Substitutions in a nanobody against the Peregrin bromodomain

Target, the bromodomain of human Peregrin: MQLTPFLILLRKTLEQLQEKDTGNIFSEPVPLSEVPDYLDHIKKPMDFFTMKQNLEAYRYLNFDDFEEDFNLIVSNCLKYNAKDTIFYRAAVRLREQGGAVLRQA

Starting nanobody: QLQLVETGGGLVKPGGSLRLSCVVSGFLVSDHYIAWVRQAPGKELEWVSSIKLRRGSRYYEDSVKGRFTISTDNAKNTLYLQMSSLKPEDTAVYYCARLIQAARNDQYWGQGTQVTVSS

Predicted starting complex, target first:
Amino acid sequence: MQLTPFLILLRKTLEQLQEKDTGNIFSEPVPLSEVPDYLDHIKKPMDFFTMKQNLEAYRYLNFDDFEEDFNLIVSNCLKYNAKDTIFYRAAVRLREQGGAVLRQA
Amino acid sequence: QLQLVETGGGLVKPGGSLRLSCVVSGFLVSDHYIAWVRQAPGKELEWVSSIKLRRGSRYYEDSVKGRFTISTDNAKNTLYLQMSSLKPEDTAVYYCARLIQAARNDQYWGQGTQVTVSS
Repeated sequence: MQLTPFLILLRKTLEQLQEKDTGNIFSEPVPLSEVPDYLDHIKKPMDFFTMKQNLEAYRYLNFDDFEEDFNLIVSNCLKYNAKDTIFYRAAVRLREQGGAVLRQA
Repeated sequence: QLQLVETGGGLVKPGGSLRLSCVVSGFLVSDHYIAWVRQAPGKELEWVSSIKLRRGSRYYEDSVKGRFTISTDNAKNTLYLQMSSLKPEDTAVYYCARLIQAARNDQYWGQGTQVTVSS
């Protein structure tokens, strides 16, 4: 796939994934000043803004690398937050709804 | 510095209506994503509604669709939740919040306003 059509596909896909994040819980990096122990638990933080930066910096040369970062957004949230939180439930929904978006891409 | 203050709660009979307000200071509602969440007695916090500034799109939890309407007044830096056709199941403390994953700082949450739907 040529790079320009691939980047267009990734931009559209990223927008579609962000539409599933209705609370905008995953739109920006977890603020370490508000969550000082976050890096004790999470080895590679990820969020939609960081994914956009990576996309525009040509860091995604195949769809698997793009999917890997999206999966980090979900898995990091499920790991850090307790199951009875709105954050955990939002990550479960994002995994389901985002999975559908990725299959259609 | 950052503050969200909810008002408009109260006691209402089933089928009634209430409008909740959230006055925000320290940041602009137009620049951030703010949501309504609620907690019924003995239950987990539940996301209710949010608005996305990029599209002006409004989102609702399934059980409130068609009954609740979220809106903003950017000039007053205020978020609203118009609730109608209220049911006993809507009884909860309602909060407006800037949702940030993993944050435990209450500066991103209001104090809450009690809504009680009872005969």

Numbering runs sequentially along each chain, with no antibody scheme. At the site, the nanobody's CDR3 sets L99 against target I25 and I86, Q101 among target I25, F26, V30 and C77, and A102 against target V35 and Y80. CDR1 and CDR2 meet the target near N24, while framework E44 forms a salt bridge with target R89.

All structures and outcomes here are a model's predictions, untested by experiment. Each mutant is made from and compared with the template, the best design so far.

1. What do R55E, I100H and A103L do to the starting design? They make little difference in silico, so the template stays. In CDR3, I100 rests on target P31 and A103 grazes target E34 and V35; in CDR2, R55 only brushes target E19. The mutant cannot be placed reliably, leaving its contacts unknown.

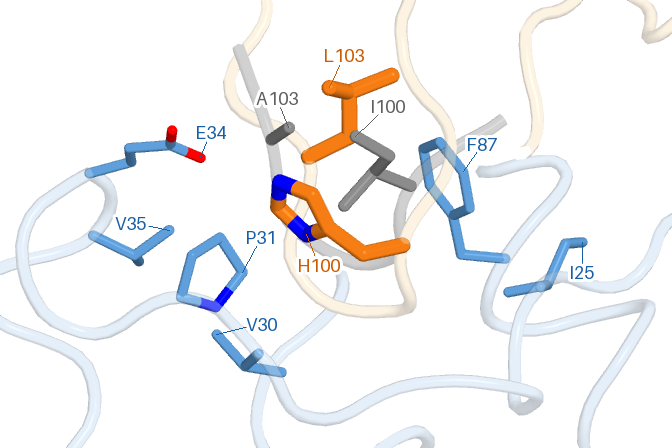
I100H and A103L near target P31, E34 and V35, with old side chains gray, new ones orange and target residues blue. In every panel, a dashed line is a polar contact in that particular model; some don't hold up in repeat predictions, and the text doesn't count them.

2. How does a mutant with Y59S and A102F fare? It underperforms in silico and is dropped. Y59 in CDR2 hydrogen-bonds to target E19 and touches target T22, while A102 lies against target V35 and Y80. Serine may be too short and phenylalanine too bulky, though there is no dependable pose to show either.

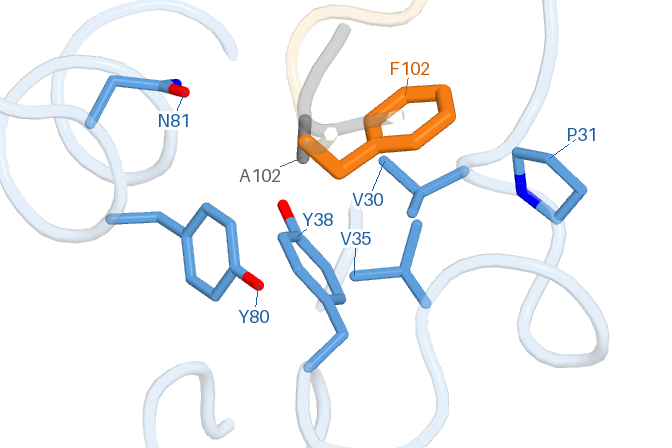
A102F beside target V35, Y38 and Y80.

3. What if A102F comes with Y33T and L99T? By the model, this mutant is less likely to bind than the template. Y33 in CDR1 contacts target N24, and L99 meets target I25 and I86. The new binding mode is uncertain, but the threonines offer less nonpolar surface, and phenylalanine may again crowd the site.

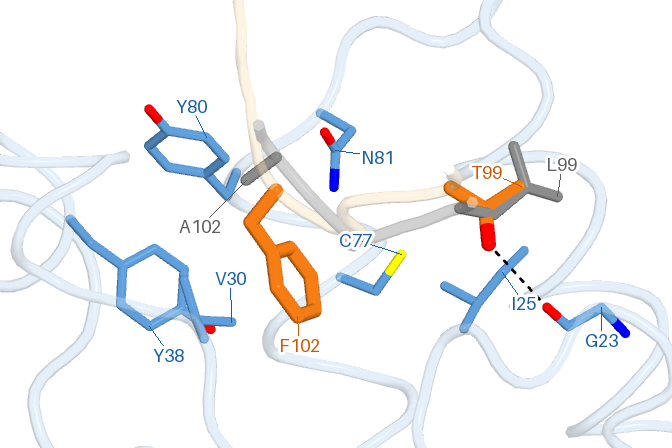
A102F and L99T with target I25, Y38 and Y80.

4. Where do K52Y, Q101Y and A102V leave the design? It falls behind the template in silico. K52 in CDR2 donates hydrogen bonds to the backbone of target Q18 and D21, and Q101 and A102 already fit against largely nonpolar residues. Lost bonds or added bulk could be responsible, but the mutant's placement is too doubtful to tell.

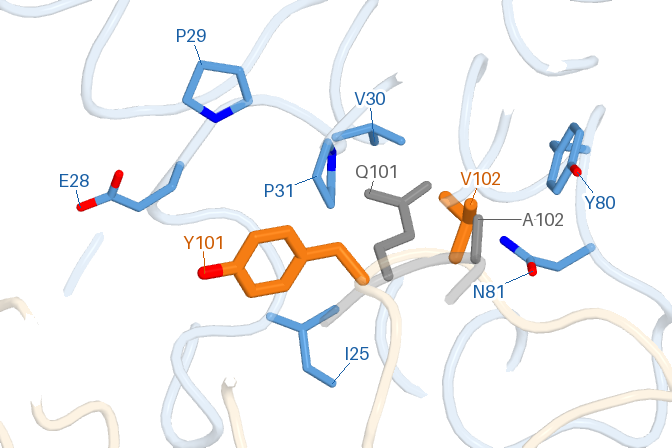
Q101Y and A102V among target I25, V30 and Y80.

5. What follows from R58T, L99F and A103L? The mutant outperforms in silico and becomes the template. In a shifted pose, F99 keeps leucine's contacts with target I25 and I86 and adds target F87. L103 leans on target E34, which alanine only grazes, while position 58 in CDR2 has no steady contact before or after. K52 gains a hydrogen bond to target S27, and Y108 leaves target E34. Fuller packing plausibly helps, although no substitution is tested alone.

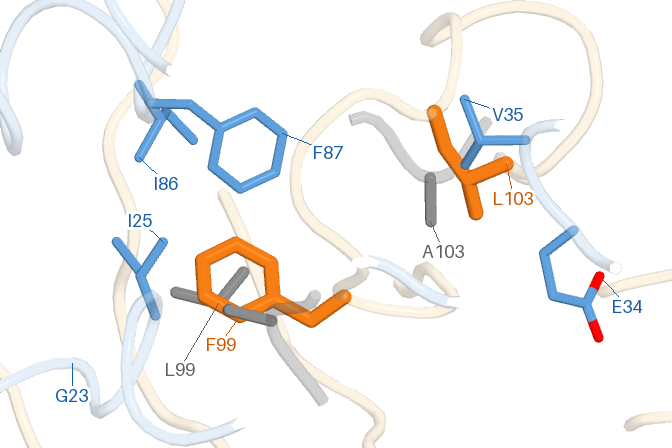
L99F and A103L with target I25, E34, I86 and F87.

6. How do K52R and I100V compare with this template? The pair probably underperforms in silico and is not kept. R52 preserves lysine's salt bridge with target E28 but lacks its hydrogen bond to target S27. The shorter V100 holds target P31 and lets go of target E34. A102 also loses a backbone hydrogen bond to target N81, so small losses may add up.

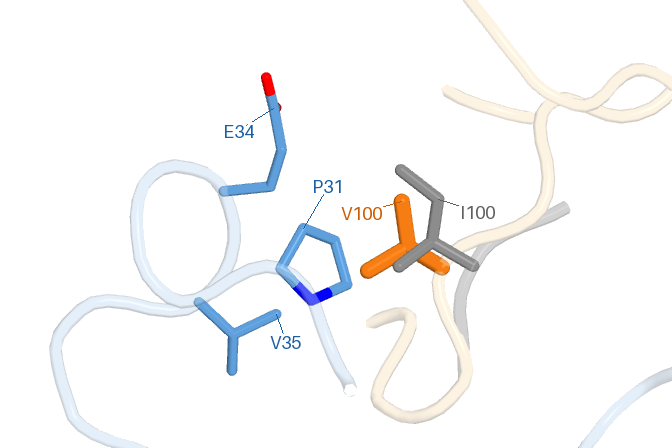
I100V near target P31, E34 and V35.

7. What is the effect of K52H, Q101M and A102L? Binding becomes far less likely, by the model. In the template, K52 pairs with target E28, Q101 nestles among target I25, F26, V30, C77 and F87, and A102 abuts target V35, Y38 and Y80. No trustworthy pose emerges, but mostly neutral histidine may forfeit the salt bridge, and leucine may overfill alanine's space.

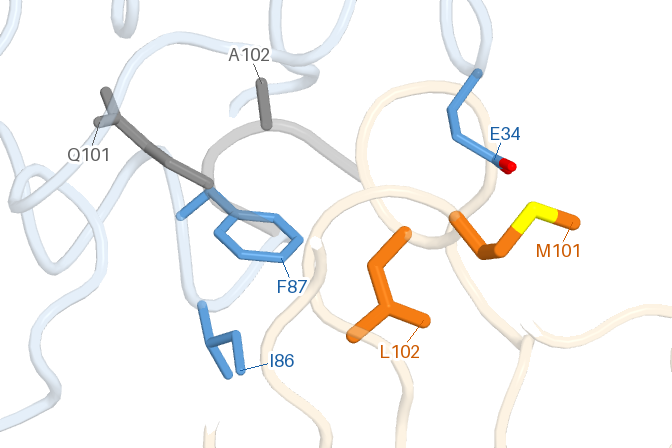
A102L and Q101M with target E34, I86 and F87, the old binder overlaid on the new pose.

8. How does the design respond to R55K, R98Y and A102Y? It underperforms by a wide margin in silico. The template has salt bridges from R55 to target E28 and from R98 in CDR3 to target E34. The mutant's contacts are unresolved, but tyrosine removes the charge at 98 and may well be too large at 102.

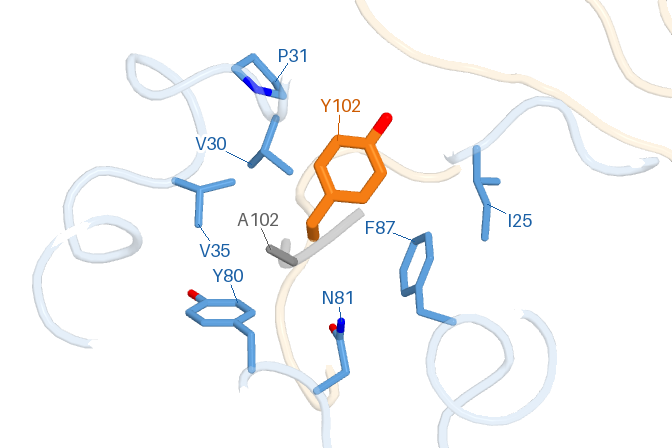
A102Y among target V35, Y80, N81 and F87.

9. What happens with F99L and A102G? The model finds binding about equally likely, and the template stands. L99 retains target F87 but loses target I25 and I86. G102 only skims target V35, Y80 and N81, without alanine's backbone hydrogen bond. New contacts from Y33 to target G23 and N24 may compensate.

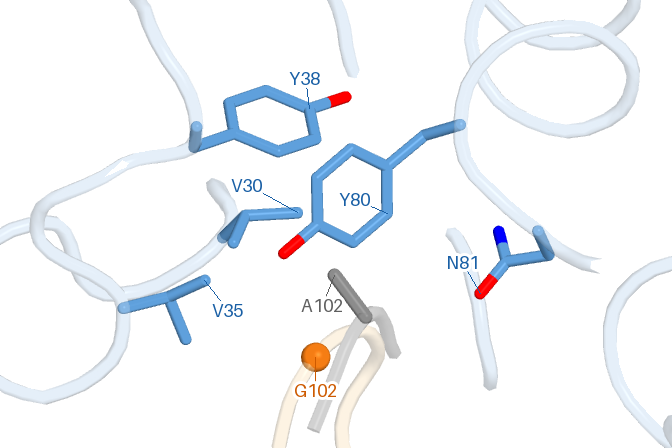
A102G beside target V35, Y80 and N81.

10. What comes of Y33L, R55E and I100H? The mutant draws level in silico and is not adopted. L33 still touches target N24 but lacks tyrosine's hydrogen bond to the backbone of target G23, and E55 gives up the salt bridge with target E28. H100 stays on target P31 and hydrogen-bonds to target E34, perhaps offsetting those losses.

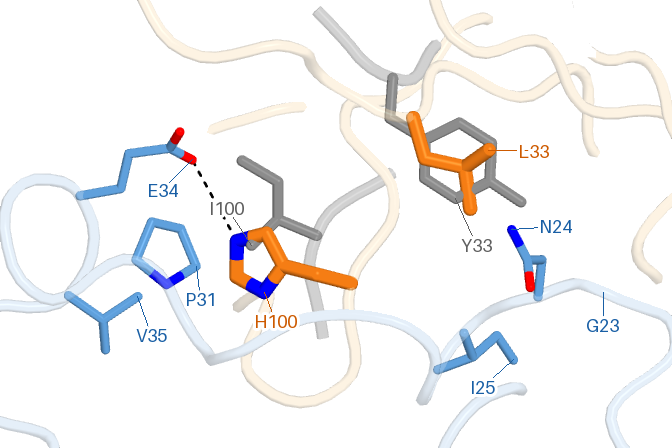
I100H and Y33L with target G23, N24, P31 and E34.

11. And if R55E is paired with D31S? This mutant slightly outperforms in silico and is the next template. Position 31 in CDR1 makes no lasting contact either way. E55 trades a salt bridge for a like charge near target E28, but the pose shifts and neighboring R54 pairs with that glutamate instead. R98 loses its bridge to target E34. These contacts do not clearly explain the gain.

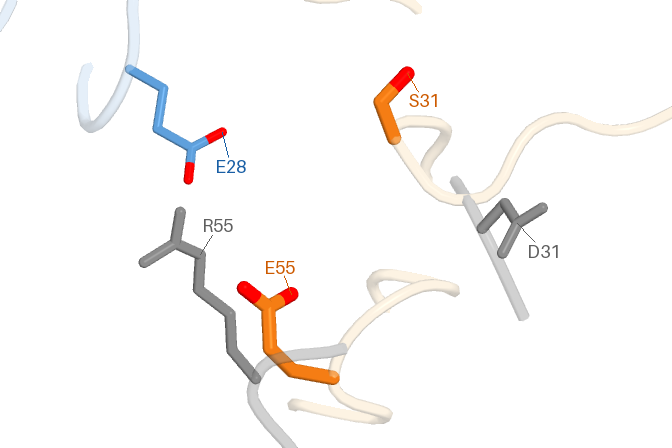
R55E and D31S with target E28.

12. Where does a mutant carrying K52R, R104P and D106P stand? By the model, it is far less likely to bind. K52 bridges to target E28. In CDR3, R104 hydrogen-bonds to target H41, lies along target Y80 and makes a backbone hydrogen bond to target N81; D106 has no stable partner on the target. Proline restricts the backbone and lacks an amide hydrogen, so it may distort the loop, though the new pose is unreliable.

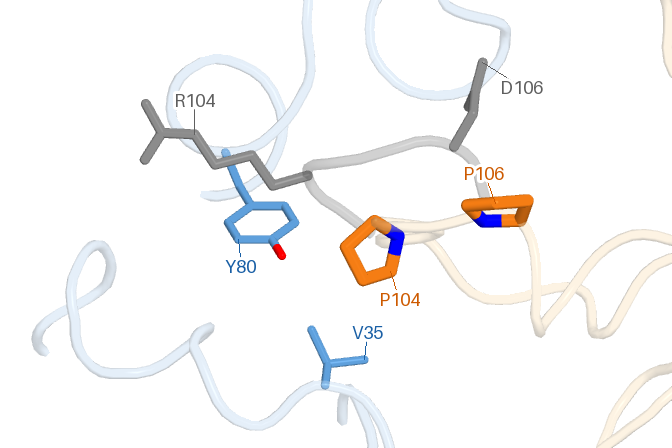
R104P and D106P near target V35 and Y80, the old binder overlaid on the new pose.

13. What about Q101Y, R104L and D106L? Together they underperform heavily in silico, with no convincing placement. Q101 now hydrogen-bonds to the backbone of target I25, where a tyrosine ring may not fit. Leucine at 104 cannot reproduce arginine's side-chain hydrogen bond to target H41.

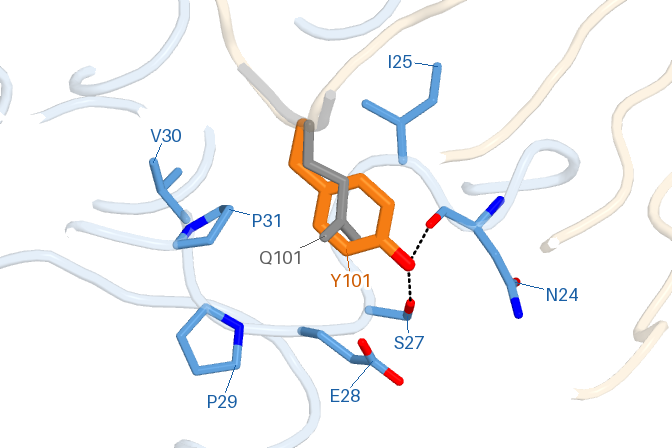
Q101Y near target I25, S27 and V30.

14. How do R54N, I100V and A102G play out? They make binding more likely, by the model, and are carried forward. N54 drops the salt bridge with target E28, but as the pose shifts, E55 also moves clear of that like charge. V100 keeps isoleucine's contact with target P31. G102 forms a backbone hydrogen bond to target N81, which alanine in this template scarcely reaches. R98 regains target E34, and F99 regains target I25. Smaller side chains may let CDR3 settle better, though their separate effects are unknown.

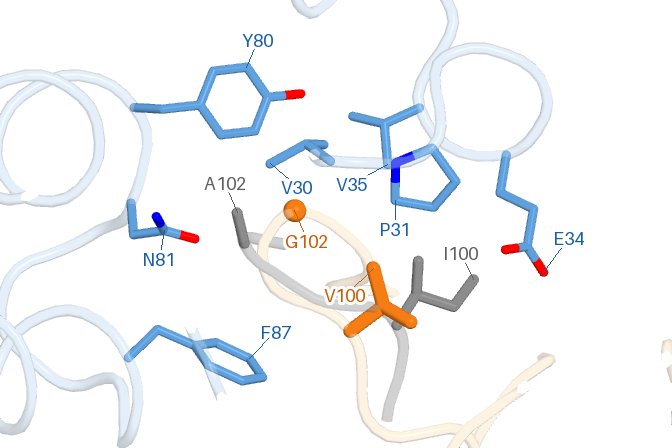
A102G and I100V with target P31, Y80 and N81.

15. What do K52R, E55K and R104P bring? They bring a steep decline in silico, and the template is retained. K52 pairs with target E28, E55 has no steady contact, and R104 now merely brushes target D84 and T85. With the mutant's pose unsettled, altered salt-bridge geometry and a proline-stiffened loop are both possible causes.

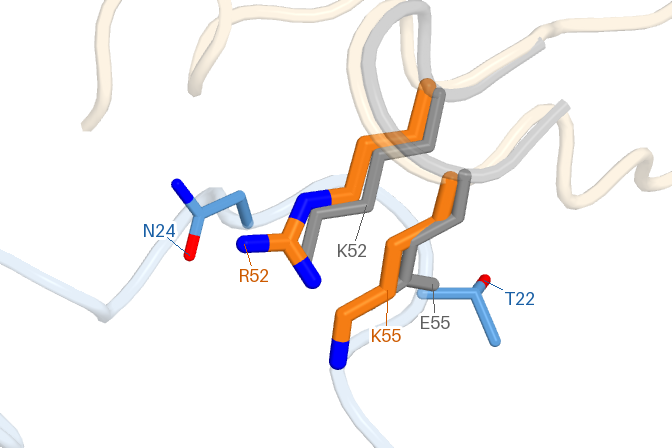
K52R and E55K with target T22 and N24, the old binder overlaid on the new pose.

16. What results from H32Y, E55K and D106A? The model makes this mutant much less likely to bind and cannot position it with confidence. Of the replaced residues, only H32 in CDR1 steadily engages the target, hydrogen-bonding to its E34. Tyrosine may disrupt that bond, or the charge changes may act indirectly.

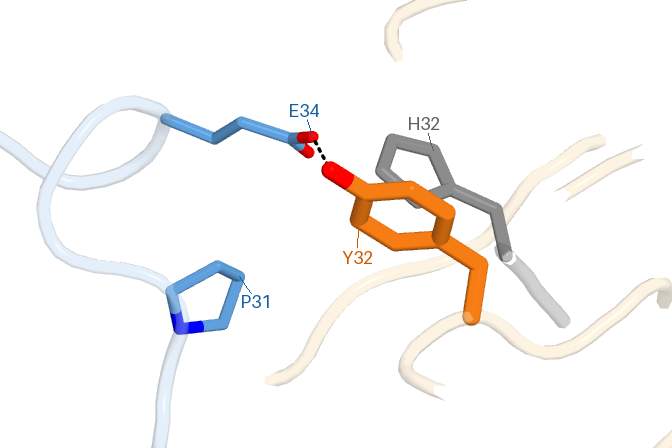
H32Y beside target P31 and E34.

The best design overall is mutant 14: QLQLVETGGGLVKPGGSLRLSCVVSGFLVSSHYIAWVRQAPGKELEWVSSIKLNEGSTYYEDSVKGRFTISTDNAKNTLYLQMSSLKPEDTAVYYCARFVQGLRNDQYWGQGTQVTVSS

It carries D31S, R54N, R55E, R58T, L99F, I100V, A102G and A103L. It far outperforms the starting nanobody in silico, and its interface is predicted with moderate confidence.

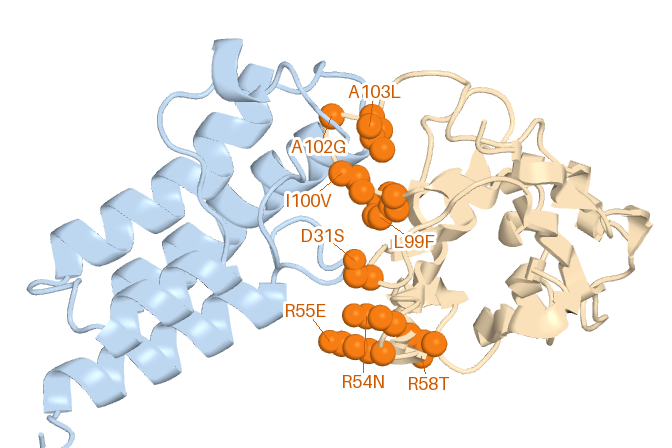
The final complex, with the target pale blue, the binder pale orange and side chains that differ from the start as orange spheres.

Against this target, the predictions favor a CDR3 that combines nonpolar packing with a compact tip. That means an aromatic residue at 99 against target I25, I86 and F87, a modest side chain at 100 on target P31, and leucine at 103 along target E34 and V35. Glutamine at 101 and glycine or alanine at 102 can hydrogen-bond to target N81.

Around this core, the predictions favor complementary charges: K52 for target E28, R98 with a hydrogen bond from H32 for target E34, and E44 for target R89. Hydrophobic framework residues V37, L45 and W47 cover target I86, although no mutant varies them.

The predictions disfavor anything larger than alanine at 102, lysine at 55, and replacement of K52, Q101, R104 or D106. Each of these changes appears only alongside other substitutions, so they are recurring patterns rather than isolated effects.